Design review of a minibinder against a Pseudothermotoga cupin

The target is the Cupin 2 conserved barrel domain protein from Pseudothermotoga.

Target sequence, possibly a single domain of the protein: MLQNQVCATGKLNVGGVYMIYDMNSAKIVVKNEAVDARKIYEKHVVVAHISIQPNKVLEKHSSDTDALMYVLEGKAKVTINDQTVLLSKDQIVEFPKNVMHEIENIGNDVLRILVFKYPEE

Starting binder sequence: ESREAAFERLSAAARELMEDRRMTAEEAMAEVRRRMREEGMSEEEVEELARQLEVVIKWQYMDLEWRRRRRRRRQ

Predicted structure:
Amino acid sequence: MLQNQVCATGKLNVGGVYMIYDMNSAKIVVKNEAVDARKIYEKHVVVAHISIQPNKVLEKHSSDTDALMYVLEGKAKVTINDQTVLLSKDQIVEFPKNVMHEIENIGNDVLRILVFKYPEE
Amino acid sequence: ESREAAFERLSAAARELMEDRRMTAEEAMAEVRRRMREEGMSEEEVEELARQLEVVIKWQYMDLEWRRRRRRRRQ
């Protein structure tokens, strides 16, 4: 076995710079004392990060694209149409297109979520 | 008219202004503020409701721009 192959992997410069998308480079959609919503990534899919302060609500609205909501931190009460679900860290709920929904932070700490939007086929 | 009903009505109006009349989020917000004042809301009521509307309107405008970019055709 060639010992140089193991050393070569350790000696290889990991060449190339991968495009990194983070909160510092994210486009601010809206930011106020209650809500900070930013697009981290936007091409054929959108990845948005939203923080919602305690007892604040991202008010009722709908979208013409399907979306997923992933809870990074905190506790959410999500109303979809007229049904309510509670979510916490590492849970996902779907937002079907053209269905009204709202997101409330029911916890005592910041609610942080990711929203993934993807085009219809 | 309740606060909730006013929010929903004005939110829907802003969406139509942005979608049908091609207003920006800022233009739609200005028009909605004008309507609130014309309807007799106090400046305090206008500012409070506008803060709530701004979040949804800016978010919806972003959705609208993304959709338009995806569907734009070259002429």

All structures here were modeled, and every binding outcome is a prediction from them rather than a measurement.

Trial 1. The predicted effect of D63->P with R67->M, both in the binder's third helix, was reduced target engagement relative to the starting design. D63 had hydrogen-bonded to target S63 and formed a salt bridge with target K117, while R67 had paired with target D64. Both replacements merely rested against target T65. Lost charge pairing and proline's tendency to disrupt helices could each have contributed, and neither change was kept.

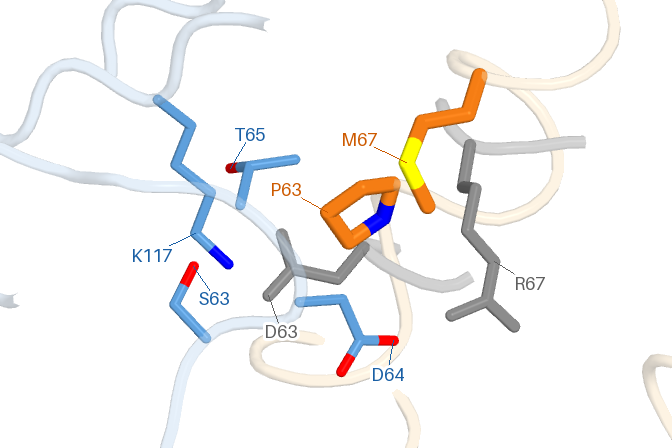
D63->P and R67->M near target S63, D64, T65 and K117, with old side chains gray, new ones orange and target residues blue. Each close-up shows one of several predicted models, with close polar atoms joined by dashes; a bond that most other predictions lack is treated as absent in the text.

Trial 2. The model estimated that K58->I, in the third helix, sharply diminished binding. The lysine had lain against V29 and V30 on a target strand, but the variant could not be placed reliably. Lysine's long, flexible stem may fit those valines better than a short, branched side chain does. K58 stayed.

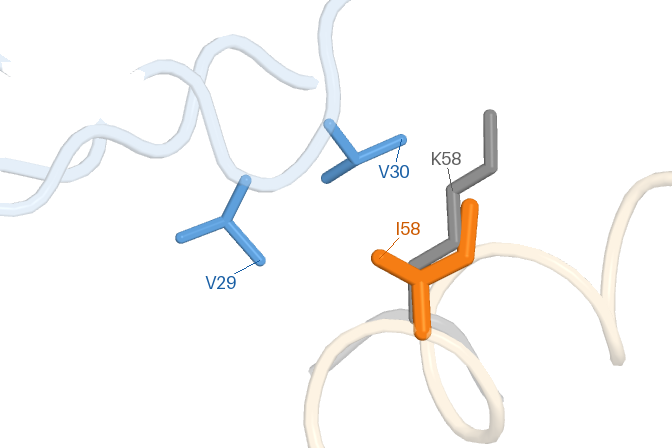
K58->I beside target V29 and V30.

Trial 3. Given R15->Y and W66->R, predicted binding dropped steeply. In the first helix, R15 had hydrogen-bonded to target S62. In the third, W66 had covered a broad target patch including E42, V46, K117 and P119, and bonded to the backbone of target K43. No dependable complex emerged, so the damage could not be divided between the changes, and both were discarded.

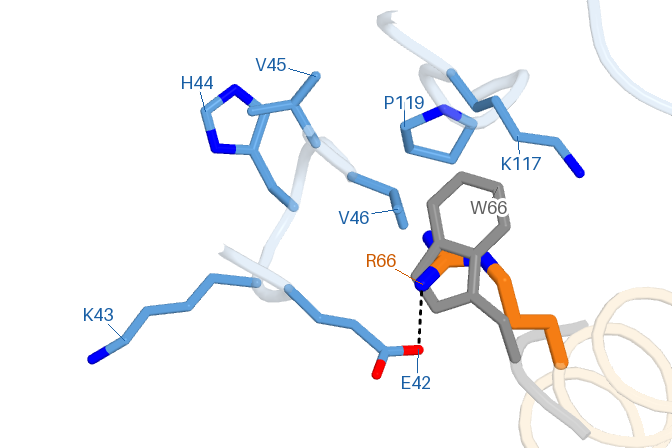
W66->R near target E42, K43, V46, K117 and P119.

Trial 4. The computed effect of F7->W, in the first helix, was improved engagement. Like the phenylalanine, the larger ring leaned on E59 in a target loop. Elsewhere, binder W59 gained contact with target L58 and a hydrogen bond to target H61, although other interactions were lost, including binder E8's salt bridge to target K60. The benefit may have come from a small reseating of the helices. This variant became the current lead.

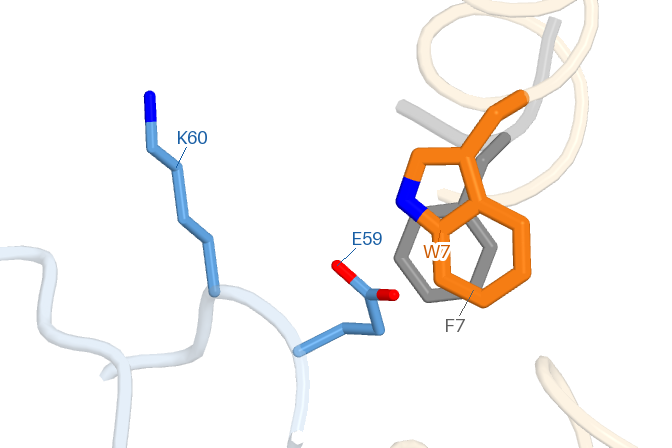
F7->W beside target E59 and K60.

Trial 5. By the model's estimate, W59->E with R69->Y, both in the third helix, greatly diminished binding. W59 had nestled among target A37, A48, I50, L58 and V115 and hydrogen-bonded to target H61, whereas R69 had no consistent partner in the current lead. The variant had no trustworthy placement. Putting a charge into that largely nonpolar pocket was the likelier cause, though it was not tested alone. Neither change was retained.

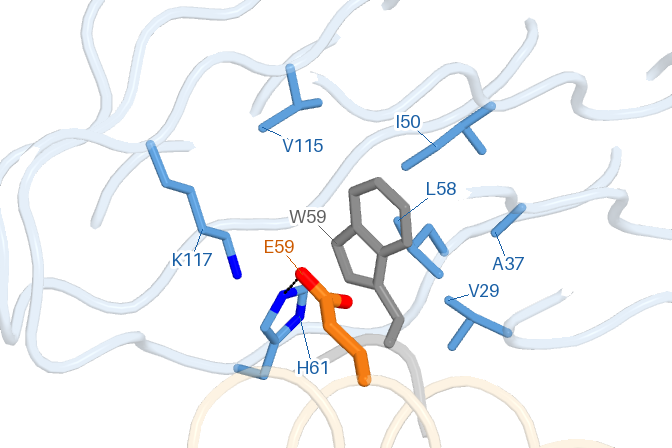
W59->E among target A37, I50, L58, H61 and V115.

Trial 6. With M23->L and V56->Q, predicted binding rose. Binder position 23, in a loop, had no steady target contact before or after. In the third helix, V56 had touched target E59 and H61; glutamine kept the H61 contact and hydrogen-bonded to the backbone of target S62. The binder shifted, bringing its W7 against target K60 and M100 and its R51 into a salt bridge with target E59. An amide plausibly suited the loop's backbone, but its contribution was not isolated. Both changes entered the current lead.

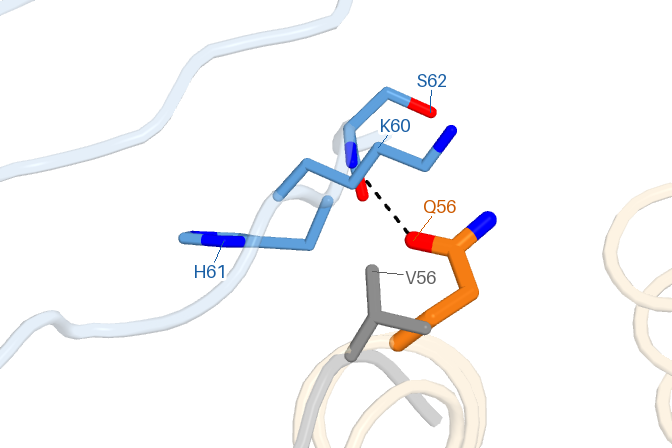
V56->Q near target K60, H61 and S62, with the old binder laid onto the new pose.

Trial 7. The predicted effect of V55->G, in the third helix, was much reduced engagement. The valine had fitted against target L58, E59 and H61, while glycine only grazed target V30 and N32. The binder moved, losing the W7 contacts and R51 salt bridge it had just gained. Removing the side chain probably took away a nonpolar support and may have loosened the helix. V55 remained.

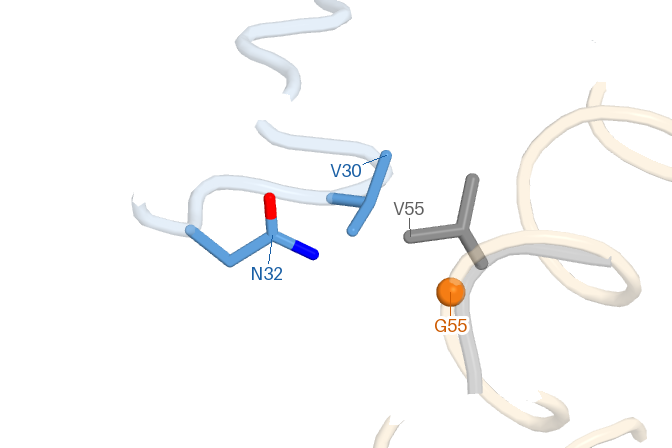
V55->G near target V30 and N32, with the old binder laid onto the new pose.

Trial 8. The model estimated that K58->I, now made in the current lead, severely diminished binding. Isoleucine still touched target V29 and V30, but binder E54 lost its hydrogen bond to target N32, binder W59 left target V30, and binder M62 left target K117. The branched side chain may have altered how the helix sat on the strand, so extra hydrophobicity was no guarantee of a better fit. The change was rejected.

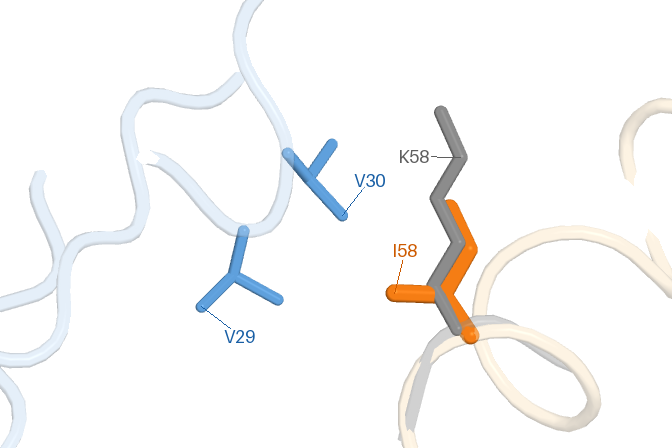
K58->I against target V29 and V30.

Trial 9. Given M62->L, in the third helix, computed binding fell sharply. Methionine had reached target V29, K39 and K117; leucine kept V29 but traded the other lysines for target K27. Binder W59 also lost target V30 and A37, and binder E54 lost its bond to target N32. This site appeared to favor a slender, flexible chain that could lie along the lysine stems. M62 was retained.

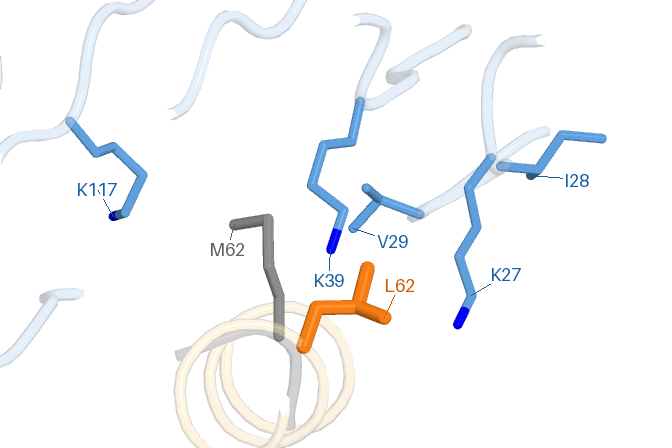
M62->L near target K27, V29, K39 and K117.

Trial 10. The predicted effect of R73->G, near the end of the third helix, left engagement comparable to that of the current lead. Arginine had only brushed target K43, and glycine made no lasting contact. The position seemed to contribute little at the interface's edge, and the change was not adopted.

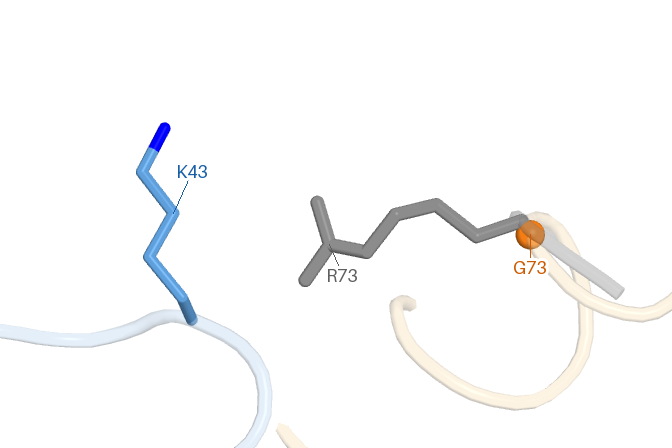
R73->G near target K43.

Trial 11. The model put binding far below the current lead's with Q56->E. Glutamine's contact with target H61 and its bond to the target S62 backbone gave way to a glancing touch on target K60. Binder E54 and D63 also lost interactions. Glutamate has nearly the same shape but is charged and cannot donate a side-chain hydrogen bond, suggesting that the neutral amide mattered. Q56 stayed.

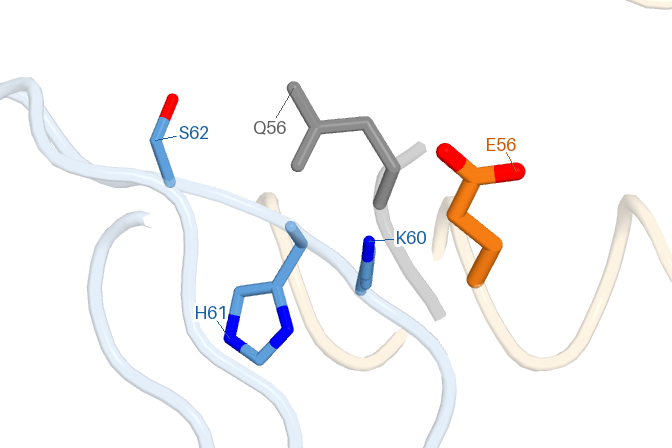
Q56->E beside target K60, H61 and S62.

Trial 12. With Q52->L and W66->H, both in the third helix, predicted binding dropped steeply. Leucine pressed against target E59, which glutamine had scarcely reached. Histidine hydrogen-bonded to target E42 and touched V46, but lacked tryptophan's bond to the K43 backbone and its reach to K117 and P119. Binder E54, V55 and W59 lost contacts too. Either the smaller ring or a nonpolar group beside an acid could have been responsible, and the pair was dropped.

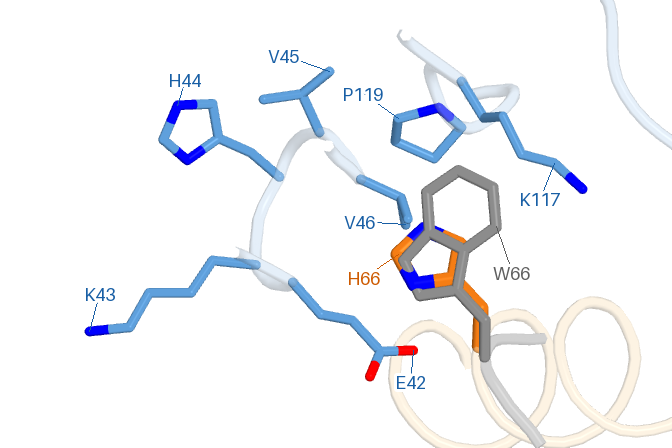
W66->H near target E42, K43, V46, K117 and P119.

Trial 13. The computed effect of W66->R on its own was reduced engagement. Arginine formed a salt bridge with target E42 and preserved both the V46 contact and the K43 backbone bond. It gave up tryptophan's contacts with target V45, T65, K117, Y118 and P119. The new charge pair apparently did not make up for the lost ring, and the current lead stood.

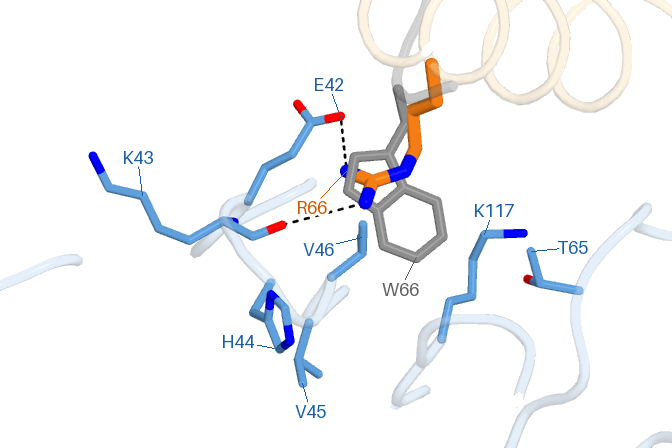
W66->R among target E42, K43, V46, T65 and K117.

Trial 14. The model estimated that Q56->K with R70->L greatly diminished binding. Q56 had engaged target H61 and the S62 backbone, while R70, late in the third helix, had only skimmed target P119. The resulting complex was too uncertain to interpret. Trial 11 hinted that charge was unwelcome at binder position 56, but a role for the leucine could not be excluded. Neither change survived.

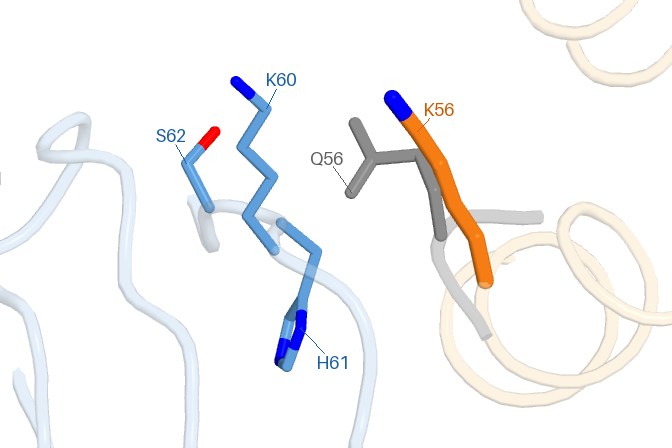
Q56->K near target K60, H61 and S62.

Trial 15. Given W66->N, predicted binding fell far below that of the current lead. Asparagine made only faint contact with target K39, V46 and K117, replacing tryptophan's broad coverage and its bond to the K43 backbone. It was probably too short to span this site, and it was not kept.

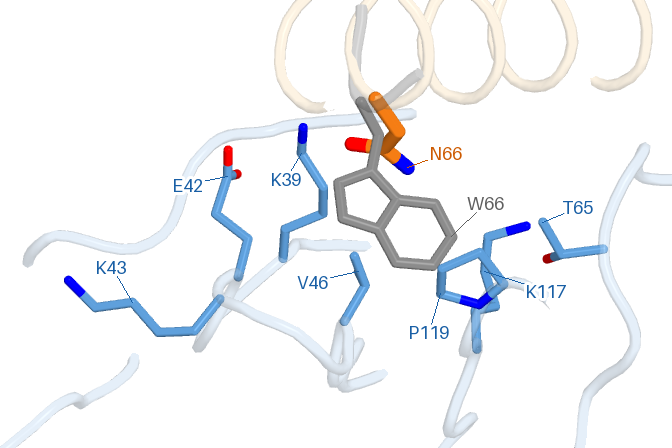
W66->N near target K39, K43, V46, K117 and P119.

Trial 16. The predicted effect of E4->I with E54->D was reduced engagement. In the first helix, E4 had hardly touched target K60, and isoleucine found no steady partner. In the third, E54 had hydrogen-bonded to target N32, whereas the shorter aspartate only grazed target V30. Binder R69 also came close to the like-charged target K27. Lost reach at position 54 was a plausible but unisolated cause, and both changes were set aside.

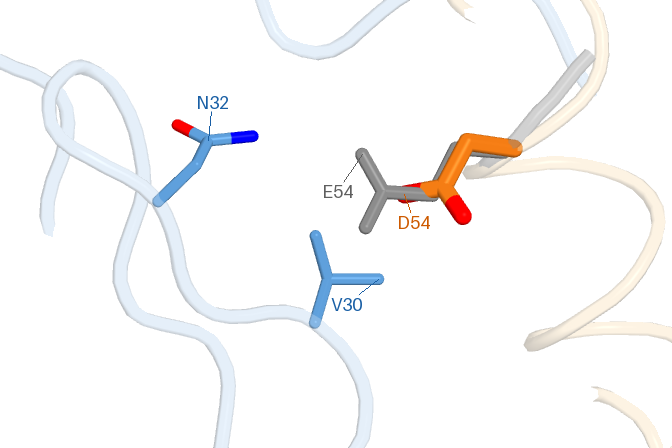
E54->D beside target V30 and N32.

Trial 17. In the model, V55->G with W59->D sharply diminished binding. V55 had rested on target L58, E59 and H61, and W59 on target V29, V30, A37, I50 and H61. No credible binding arrangement was found. The glycine had already been costly alone, and the aspartate probably added an unfavorable charge in nonpolar surroundings. Both were rejected.

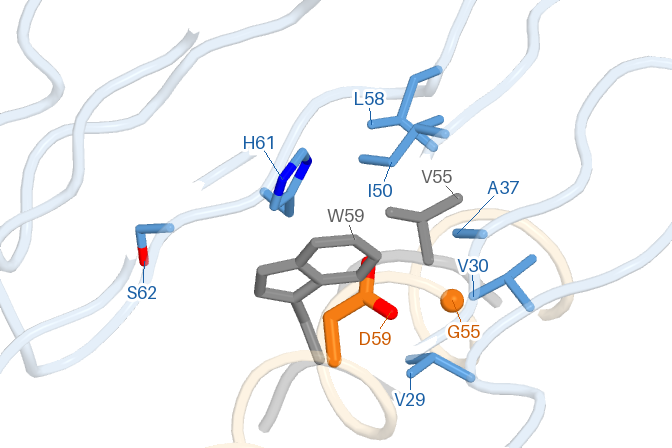
W59->D and V55->G near target V29, V30, A37, I50, L58 and H61, with the variant laid onto the earlier design's pose.

Trial 18. With W66->H and R69->Y, predicted binding rose. Histidine covered less than tryptophan, but kept target E42, V46 and P119 and hydrogen-bonded to the backbones of target K43 and H44. R69 had paired with target E42 while sitting near the like-charged K39; tyrosine instead lay against target K43. Binder E65 gained a salt bridge to target K39, and binder W59 regained target L58. Each change had appeared in a poorer variant, in trial 12 or 5, so their value may depend on their companions. Together they were carried into the current lead.

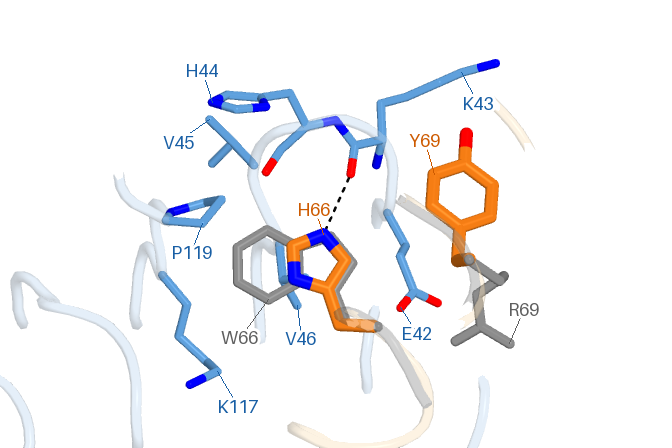
W66->H and R69->Y near target E42, K43, H44, V46 and P119.

Trial 19. The computed effect of K58->M with Y69->S was much reduced engagement. Methionine preserved the contacts with target V29 and V30, but serine lost tyrosine's hold on target K43. Binder H66 gained a bond to target E42, while the binder's E54, W59 and E65 lost their links to target N32, L58 and K39, respectively. The changes could not be separated, though methionine is unbranched, so branching could not explain every setback involving position 58. Neither was adopted.

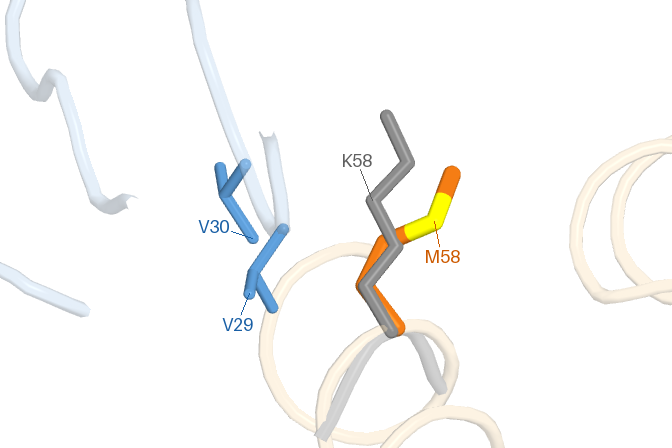
K58->M beside target V29 and V30.

The best design overall came from trial 18 and carried F7->W, M23->L, V56->Q, W66->H and R69->Y. It was predicted to bind far better than the starting design, with a confidently modeled interface.

Final binder sequence: ESREAAWERLSAAARELMEDRRLTAEEAMAEVRRRMREEGMSEEEVEELARQLEVQIKWQYMDLEHRRYRRRRRQ

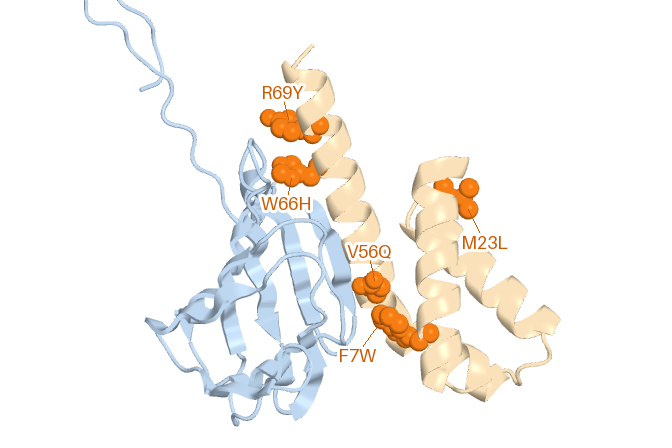
The whole final complex, with the target pale blue, the binder pale orange and side chains that differ from the start as orange spheres.

The predictions favored an interface carried by the binder's third helix. At its center, they favored a large aromatic, W59, against target V29, A37, I50, L58 and H61, flanked by a compact nonpolar V55 and a flexible M62. Lysine was preferred at binder position 58, over target V29 and V30, although the contacts did not fully explain why. From the first helix, W7 added a broad ring against target K60 and M100.

Around that center, the models favored polar side chains with the reach to meet their partners: a neutral Q56 for the target S62 backbone and E54 for target N32. The final binder also paired R51 with target E59, D63 with target K117, E65 with target K39 and R67 with target D64, though none of these bridges was tested alone. Near target E42, K43, H44 and V46, the preference was for a hydrogen-bonding ring at binder position 66, either tryptophan or, better, histidine accompanied by Y69. Binder R73 appeared dispensable.

Single changes argued against glycine at binder position 55, glutamate at 56, isoleucine at 58, leucine at 62, and asparagine or arginine at 66. With less certainty, because they came in pairs, the predictions also disfavored aspartate at 54, lysine at 56, acids at 59, proline at 63 and serine at 69.